# Residue swaps in a nanobody against a glycogen-binding domain

The target is an AMP-activated protein kinase glycogen-binding domain-containing protein from the PVC group of bacteria.

Target sequence: MKPLKQGKTKAAVEKSTRKTFLLTAAPGSEVYIAGTMNKWNPKQHKMKDTRNNGKYTITLMLPKGLYEYKFVVNGNWQVDPDCQNWVRNPMGTLNSIVNVD

Starting nanobody, with residues numbered sequentially along the chain: QVQLVESGGGVVQPGRSLRLSCAASGSIFEILLMGWYRQAPGKQRELVASIEVRSGITNYADSVKGRFTISRDNSKNTMYLQMNSLKPEDTAVYYCYAIAVLDARRRGRLADSYWGQGTQVTVSS

Predicted starting complex, target first:
Amino acid sequence: MKPLKQGKTKAAVEKSTRKTFLLTAAPGSEVYIAGTMNKWNPKQHKMKDTRNNGKYTITLMLPKGLYEYKFVVNGNWQVDPDCQNWVRNPMGTLNSIVNVD
Amino acid sequence: QVQLVESGGGVVQPGRSLRLSCAASGSIFEILLMGWYRQAPGKQRELVASIEVRSGITNYADSVKGRFTISRDNSKNTMYLQMNSLKPEDTAVYYCYAIAVLDARRRGRLADSYWGQGTQVTVSS
Repeated sequence: MKPLKQGKTKAAVEKSTRKTFLLTAAPGSEVYIAGTMNKWNPKQHKMKDTRNNGKYTITLMLPKGLYEYKFVVNGNWQVDPDCQNWVRNPMGTLNSIVNVD
Repeated sequence: QVQLVESGGGVVQPGRSLRLSCAASGSIFEILLMGWYRQAPGKQRELVASIEVRSGITNYADSVKGRFTISRDNSKNTMYLQMNSLKPEDTAVYYCYAIAVLDARRRGRLADSYWGQGTQVTVSS
């Protein structure tokens, strides 16, 4: 299976790279990332505020490609406000996009 | 180029109300989302409220639910935040935020984000 990336890559499994996501929110929040990388599962990838100061991070090992995502904060879905690009799906909701290259 | 200009900030006593406005100007094809973020001294920026324009879906921080209401005037590219029952912990700089498409014919980008310069809200006894 070839990833979305074009060019000269082929056949072999592409090496994953580290991608860190950051969201700021109130300390004590329950924060997840959900998107195409985890089939939009809002309970799989919990983000951590290790310094208890409202900076939530998670580092994922992701194959190269484009990913759509949102954050889920205390059960509420929100865009990444620091993302460079967004796409609207056919249902009219807005997703953040990141390119992992 | 899009500019977002906030207004309506000020100093008020606890329990009072303020209404913030954010006007978007420039060559804009479509606004997809507008919202408010705030940042208090020594704290991280946090979402206060947002509205996805086409779907009408709103999102509020837990700390403001029931007290703050986001709304839009569709004809003016203007968004409002009605802030009732203000508390000292609402003291912050409030930033307008928008995700917009400037030109439908442009290639290489789907949309961009824009921030206002902020308006101070101070709630003090």

Every structure and every effect on binding described here is the output of a structure prediction model; none of it has been measured in a laboratory.

## CDR3 and CDR2 against Trp86, Leu94 and Trp77

The first candidate carries one swap in CDR3 of the binder, Ile99 to Asp. It is predicted to destabilize the complex severely, so the starting design remains the best design so far. In that design, Ile99 lies against Trp86 and Leu94 of the target, two hydrophobic residues. With Asp99 the model finds no binding pose it can trust, so there are no new contacts to read. A likely reason is that a charged carboxylate is a poor partner for a greasy surface.

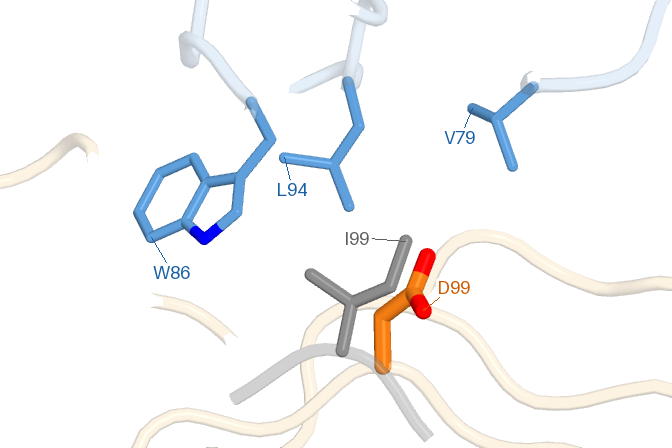
Ile99 to Asp beside target residues Val79, Trp86 and Leu94, with the old side chain in gray, the new one in orange and the target's residues in blue. Each close-up shows one of several predicted models, with close polar atoms joined by dashes; some don't hold up in repeat predictions, and the text doesn't count them.

The next candidate changes CDR2, with Asn59 to Ile. Its predicted effect on binding is strongly harmful, and the swap is not carried forward. The side chain of Asn59 hydrogen-bonds to the backbone of the target's Trp77. Isoleucine has no polar group with which to replace that bond, which probably contributes to the loss. The model gives no reliable placement for the changed binder.

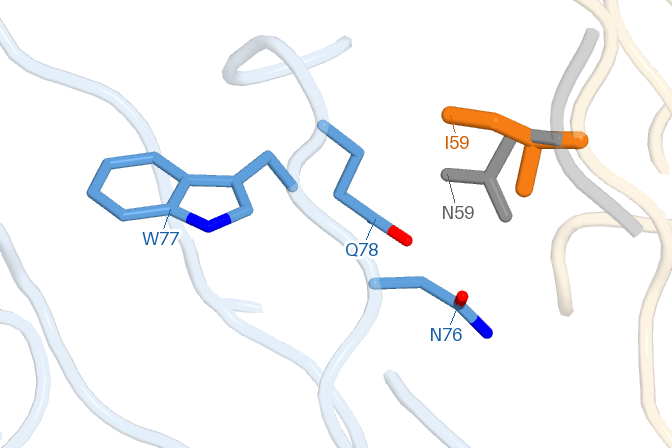
Asn59 to Ile in CDR2, shown with target residues Asn76, Trp77 and Gln78.

Returning to CDR3, a third candidate tests Leu110 to Phe. This swap is predicted to be harmless but no improvement, and the best design so far is still the starting one. Leu110 only grazes the target's Asn85, Trp86 and Ile97, while Phe110 settles more firmly against Ile97. One hydrophobic side chain has replaced another, and the extra contact with Ile97 seems to add little.

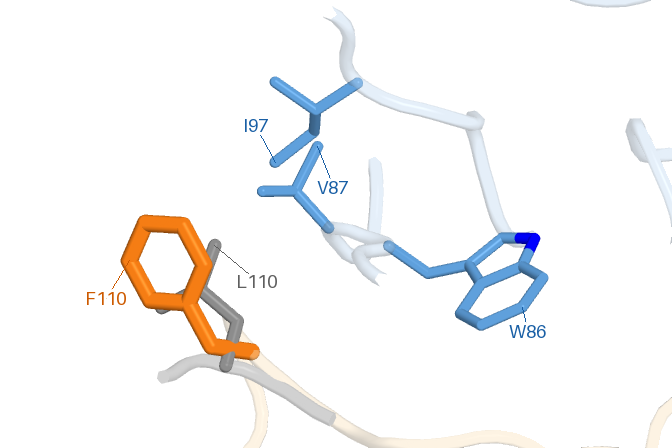
Leu110 to Phe in CDR3, shown with target residues Trp86, Val87 and Ile97.

A fourth candidate revisits position 99, this time with Ile99 to Met. The modelled interface deteriorates, plainly but less drastically than with Asp99, and the swap is dropped. Met99 leaves Trp86 and Leu94 and rests against the target's Thr24 instead. Other contacts disappear too: the salt bridge from the binder's Arg45 to Asp82, the hydrogen bond from the Tyr97 side chain to the backbone of Pro81, and the contact between Ser113 and Trp86. Methionine is also hydrophobic, so polarity alone cannot explain the result; its longer, more flexible shape may suit the site less well.

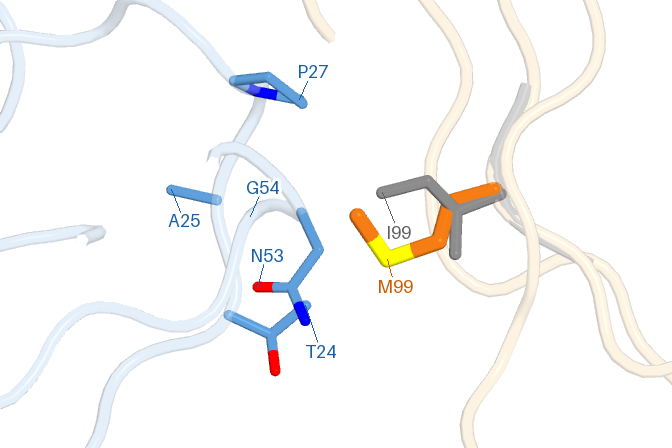
Ile99 to Met, with the earlier binder laid onto the new pose, near target residues Thr24, Ala25, Pro27, Asn53 and Gly54.

## The CDR2 acid and the far end of CDR3

The next candidate combines two swaps, Glu52 to Gly in CDR2 and Ser113 to Thr in CDR3. Together they are predicted to diminish binding greatly, and neither is kept. Glu52 is a busy residue: it forms a salt bridge with the target's Lys70, lies against Thr93 and Leu94, and hydrogen-bonds through its side chain to the backbone of Leu94. Ser113 sits against Trp86. Glycine has no side chain with which to make any of the Glu52 contacts, a probable cause of trouble, but the pair does not show how much Thr113 adds. No dependable pose is produced.

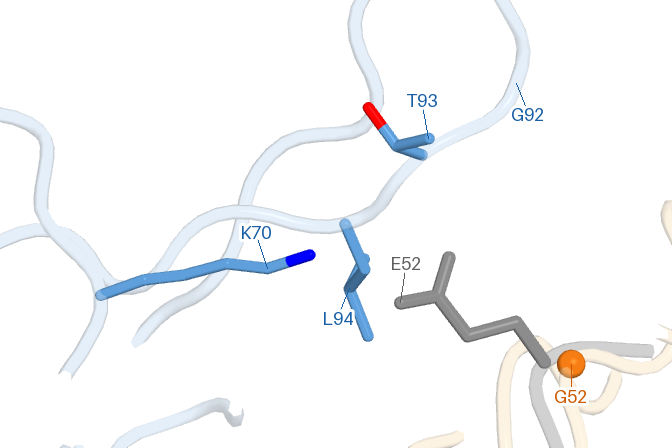
Glu52 to Gly, with the variant laid onto the earlier design's pose, near target residues Lys70, Gly92, Thr93 and Leu94.

Arg109 to Trp, again in CDR3, makes up the following candidate. The modelled interaction gets much weaker, leaving the best design so far unchanged. Arg109 has no lasting contact with the target in the starting design, so there is no lost partner to blame. The changed binder has no trustworthy pose either, and the contacts do not explain the result.

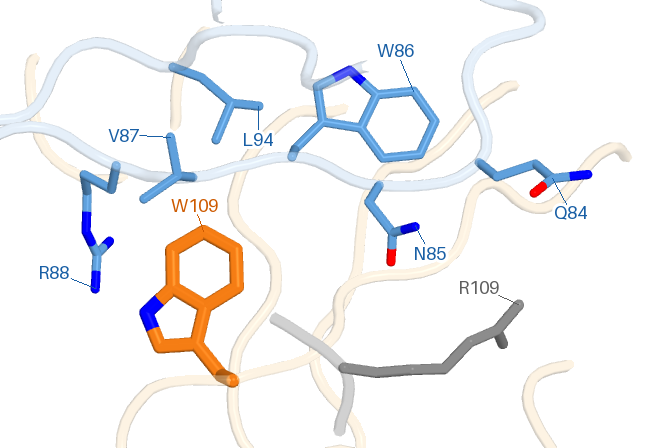
Arg109 to Trp, with the variant laid onto the earlier design's pose, near target residues Gln84, Asn85, Trp86, Val87, Arg88 and Leu94.

The neighboring position is then changed again, now with Leu110 to Lys. This candidate is predicted to stabilize the complex, a plain gain, and it becomes the best design so far. Where Leu110 brushed Asn85, Trp86 and Ile97, Lys110 lightly touches Gln84 and Asn85. Elsewhere, the backbone of the binder's Tyr60 gains a hydrogen bond to Asn76. A charged, polar side chain may simply be more at ease than leucine beside the polar Gln84 and Asn85.

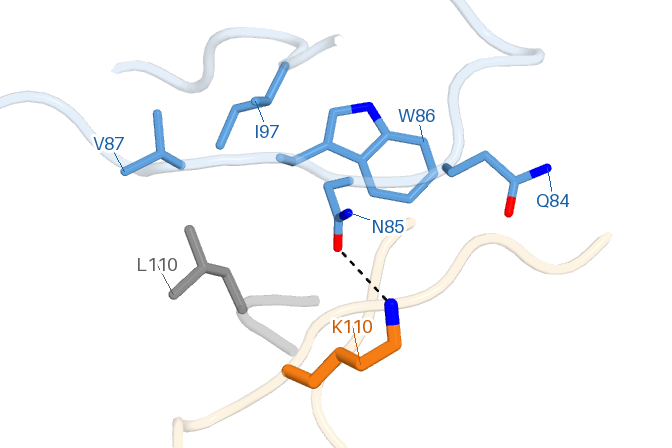
Leu110 to Lys in CDR3, shown with target residues Gln84, Asn85, Trp86, Val87 and Ile97.

## CDR2 and CDR3 around Arg88

With Lys110 in place, the next candidate makes the CDR2 swap Arg54 to Gly. It is predicted to boost binding, again plainly, and Gly54 joins Lys110 in the best design so far. Arg54 lies against the target's Arg88, which brings two positive charges close together. Gly54 has no steady contact with the target at all. Losing a contact can evidently accompany a better prediction, and relief from the repulsion between like charges is a reasonable explanation here.

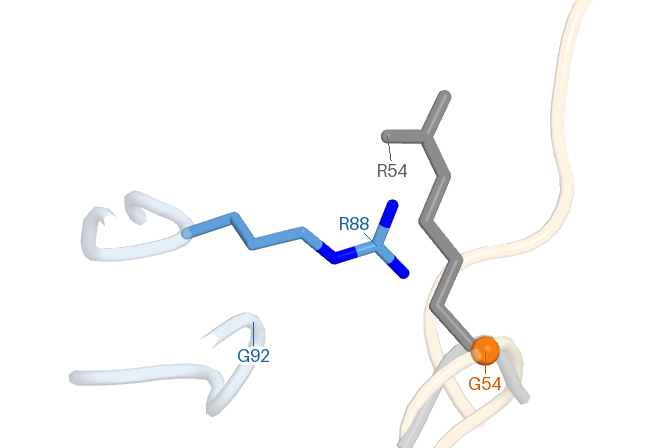
Arg54 to Gly in CDR2, shown with target residues Arg88 and Gly92.

Two swaps arrive together in the next candidate: Ile57 to Leu in CDR2 and Val101 to Arg in CDR3. The modelled interface improves plainly, and both are carried forward. Ile57 grazes Thr93, and Leu57 grazes Lys70 as well. Val101 has no steady contact, whereas Arg101 comes near Arg88, placing like charges close together once more. The backbone of Ala111 gains a hydrogen bond to the target's Asn85, while Ile99 loses its contact with Leu94 but keeps Trp86. The new hydrogen bond may help, but nothing here separates the two swaps, and the gain shows that a positive charge near Arg88 is not always ruinous.

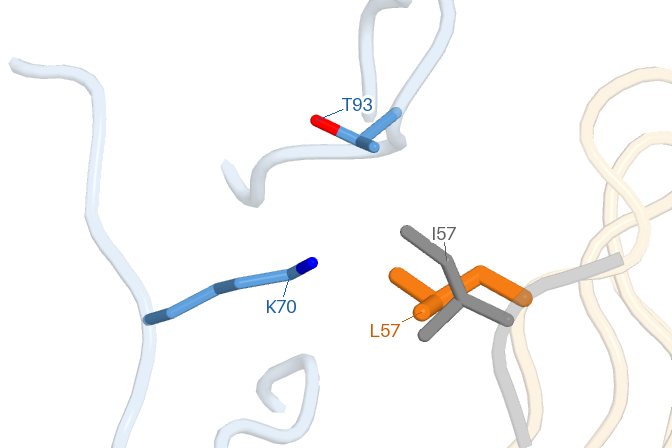
Ile57 to Leu in CDR2, shown with target residues Lys70 and Thr93.

## CDR1, CDR2 and CDR3 around Val79, Pro81 and Leu94

The following candidate pairs Leu33 to Phe in CDR1 with Tyr97 to Asp in CDR3. The combination is predicted to be severely harmful, and the best design so far is retained. Leu33 nestles against the target's Val79 and Leu94. Tyr97 lies against Pro81 and hydrogen-bonds through its side chain to that residue's backbone. Aspartate lacks the aromatic ring that rests on Pro81, which may matter, though Phe33 could be equally at fault. The model offers no credible pose.

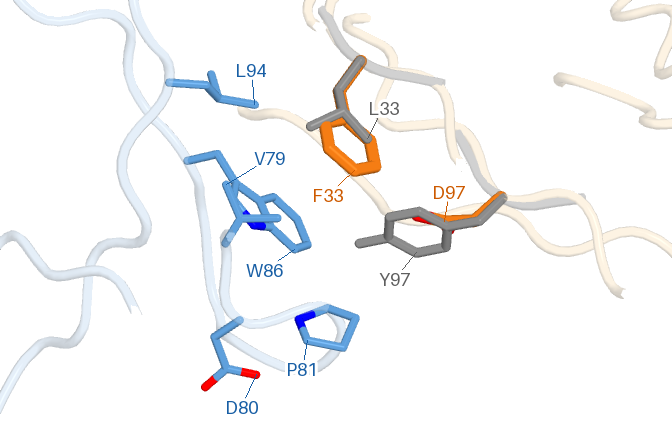
Leu33 to Phe and Tyr97 to Asp, with the variant laid onto the earlier design's pose, near target residues Val79, Asp80, Pro81, Trp86 and Leu94.

Position 52 comes up again with Glu52 to Phe, this time as a single swap. Binding is predicted to diminish sharply, so Glu52 stays. The original side chain still has its salt bridge with Lys70, its contacts with Thr93 and Leu94, and its hydrogen bond to the Leu94 backbone. Phenylalanine could in principle cover hydrophobic surface, but it carries no charge to pair with Lys70, which probably accounts for at least part of the loss. Its own placement cannot be read with any confidence.

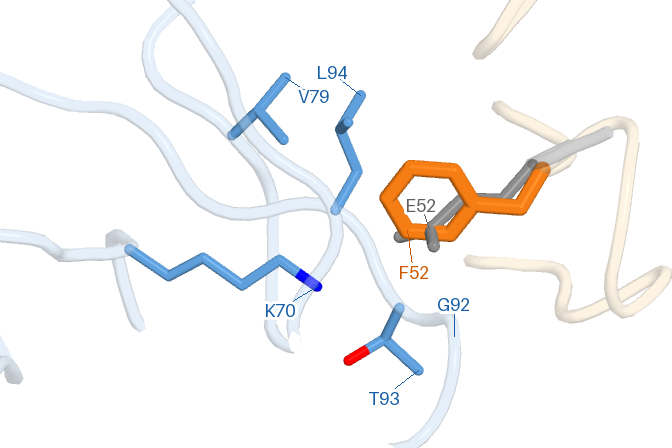
Glu52 to Phe, with the variant laid onto the earlier design's pose, near target residues Lys70, Val79, Gly92, Thr93 and Leu94.

Another pair follows, Leu33 to Tyr in CDR1 and Ser113 to Val in CDR3. The complex is predicted to be strongly destabilized, and neither swap is kept. Leu33 fits against Val79 and Leu94, and Ser113 against Trp86. Both replacements are bulkier than the originals, so crowding is one possible cause, but the model provides no sound pose to confirm it and no way to divide the blame.

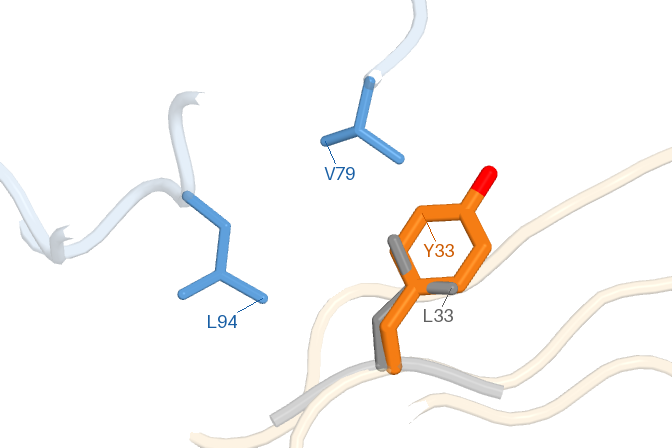
Leu33 to Tyr in CDR1, shown with target residues Val79 and Leu94.

The next candidate isolates position 97 with Tyr97 to Gly. The modelled interaction becomes far weaker, and the best design so far does not change. Glycine can supply neither the side-chain hydrogen bond to the Pro81 backbone nor the ring that lies against Pro81. Losing both probably explains much of the result, which again comes without a reliable pose.

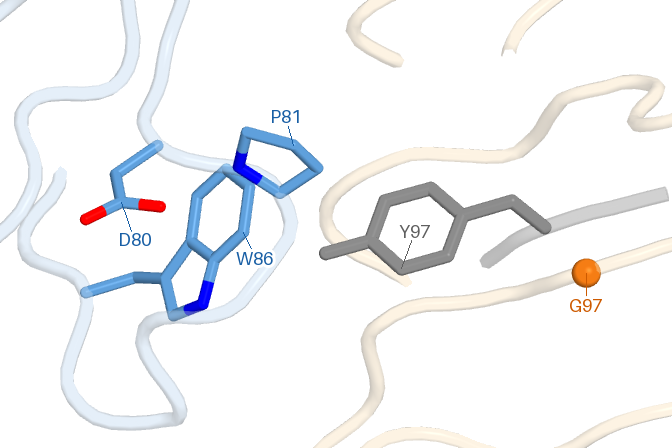
Tyr97 to Gly in CDR3, shown with target residues Asp80, Pro81 and Trp86.

Tyr97 to Val tests the same position with a hydrophobic side chain. This too is predicted to be very harmful, and Tyr97 is retained. Valine could still offer some greasy surface to Pro81, but it has no hydroxyl for the hydrogen bond and no aromatic ring. Hydrophobicity alone therefore appears insufficient here, although the model gives no clear view of how Val97 would sit.

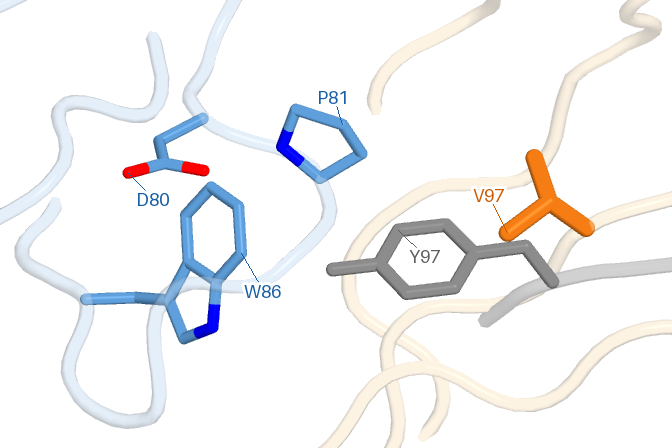
Tyr97 to Val in CDR3, shown with target residues Asp80, Pro81 and Trp86.

## CDR2 at Arg88 and Trp77, and CDR3 at Pro81 and Trp86

The next candidate joins two CDR2 swaps, Val53 to Asp and Asn59 to Trp. The modelled interface deteriorates badly, and both are set aside. Val53 hydrogen-bonds to the target's Arg88 through its backbone, while Asn59 uses its side chain to reach the backbone of Trp77. Tryptophan is much larger than asparagine and may not fit in its place. The part played by Asp53 remains unknown, since the two were not tested apart and no solid pose emerges.

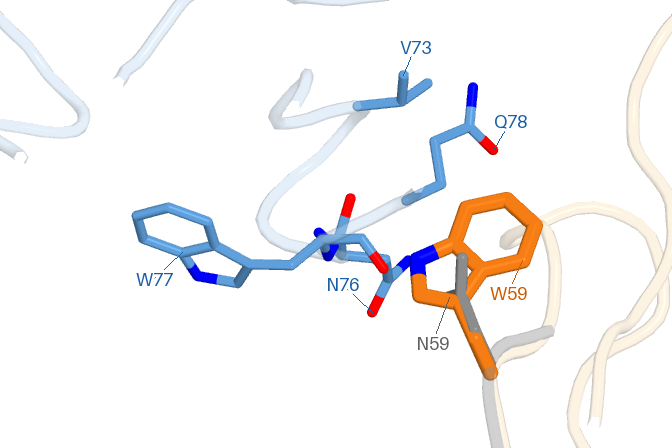
Asn59 to Trp, with the variant laid onto the earlier design's pose, near target residues Val73, Asn76, Trp77 and Gln78.

The last candidate combines two CDR3 swaps, Tyr97 to Arg and Ser113 to Met. They are predicted to weaken binding greatly, and the best design so far stands. Tyr97 holds Pro81 by contact and hydrogen bond, and Ser113 rests on Trp86. Arginine is polar but has no aromatic ring to lay against Pro81, a plausible weakness. Met113 may also contribute, and without a convincing pose the two effects cannot be separated.

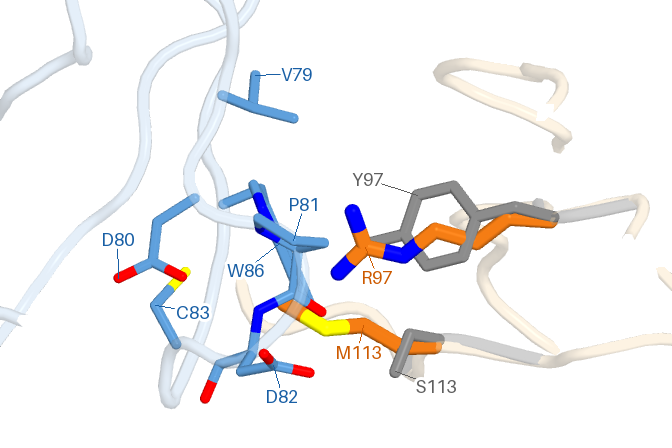
Tyr97 to Arg and Ser113 to Met, with the variant laid onto the earlier design's pose, near target residues Val79, Asp80, Pro81, Asp82, Cys83 and Trp86.

## The complete interface

The overall best design carries Lys110, Gly54, Leu57 and Arg101, and is predicted to bind far better than the starting nanobody.

Best design sequence: QVQLVESGGGVVQPGRSLRLSCAASGSIFEILLMGWYRQAPGKQRELVASIEVGSGLTNYADSVKGRFTISRDNSKNTMYLQMNSLKPEDTAVYYCYAIARLDARRRGRKADSYWGQGTQVTVSS

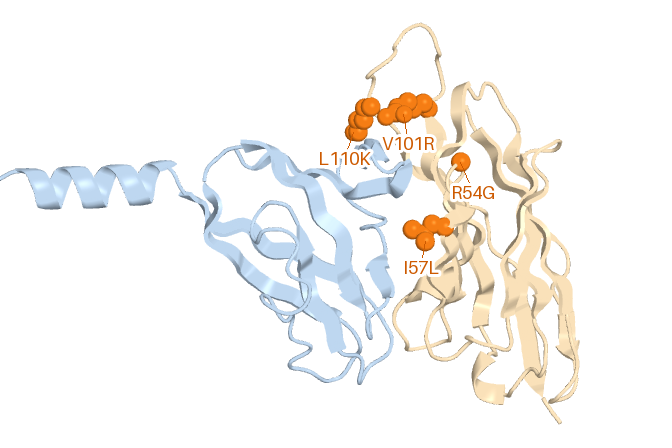
The whole complex, with the target in pale blue, the binder in pale orange and the side chains that differ from the start as orange spheres.

## What this target wants from a binder

The predictions favor keeping a small set of CDR residues. Position 97 wants tyrosine, which combines a ring against Pro81 with a hydrogen bond to its backbone; Gly and Val each fail alone, and Asp and Arg fail in pairs. Position 52 wants glutamate, to pair with Lys70 and reach Leu94; Phe fails alone and Gly in a pair. Position 59 favors asparagine for its hydrogen bond to the Trp77 backbone, since Ile fails alone and Trp in a pair. Position 99 favors isoleucine against Trp86: Asp is far worse, and Met is worse.

Leucine at 33 and serine at 113 also look worth keeping, but their replacements were tried only in combination, so that advice is tentative. Tryptophan at 109 is best avoided, even though the contacts do not say why.

At the edges, the predictions favor lysine at 110, where it hydrogen-bonds to the Gln84 backbone in the best design, and glycine rather than arginine at 54, next to Arg88. Leu57 and Arg101 help as a pair, with the credit unassigned. Arg45, which pairs with Asp82, and Glu30, which pairs with Arg88, appear to support the interface through opposite charges, but neither was varied.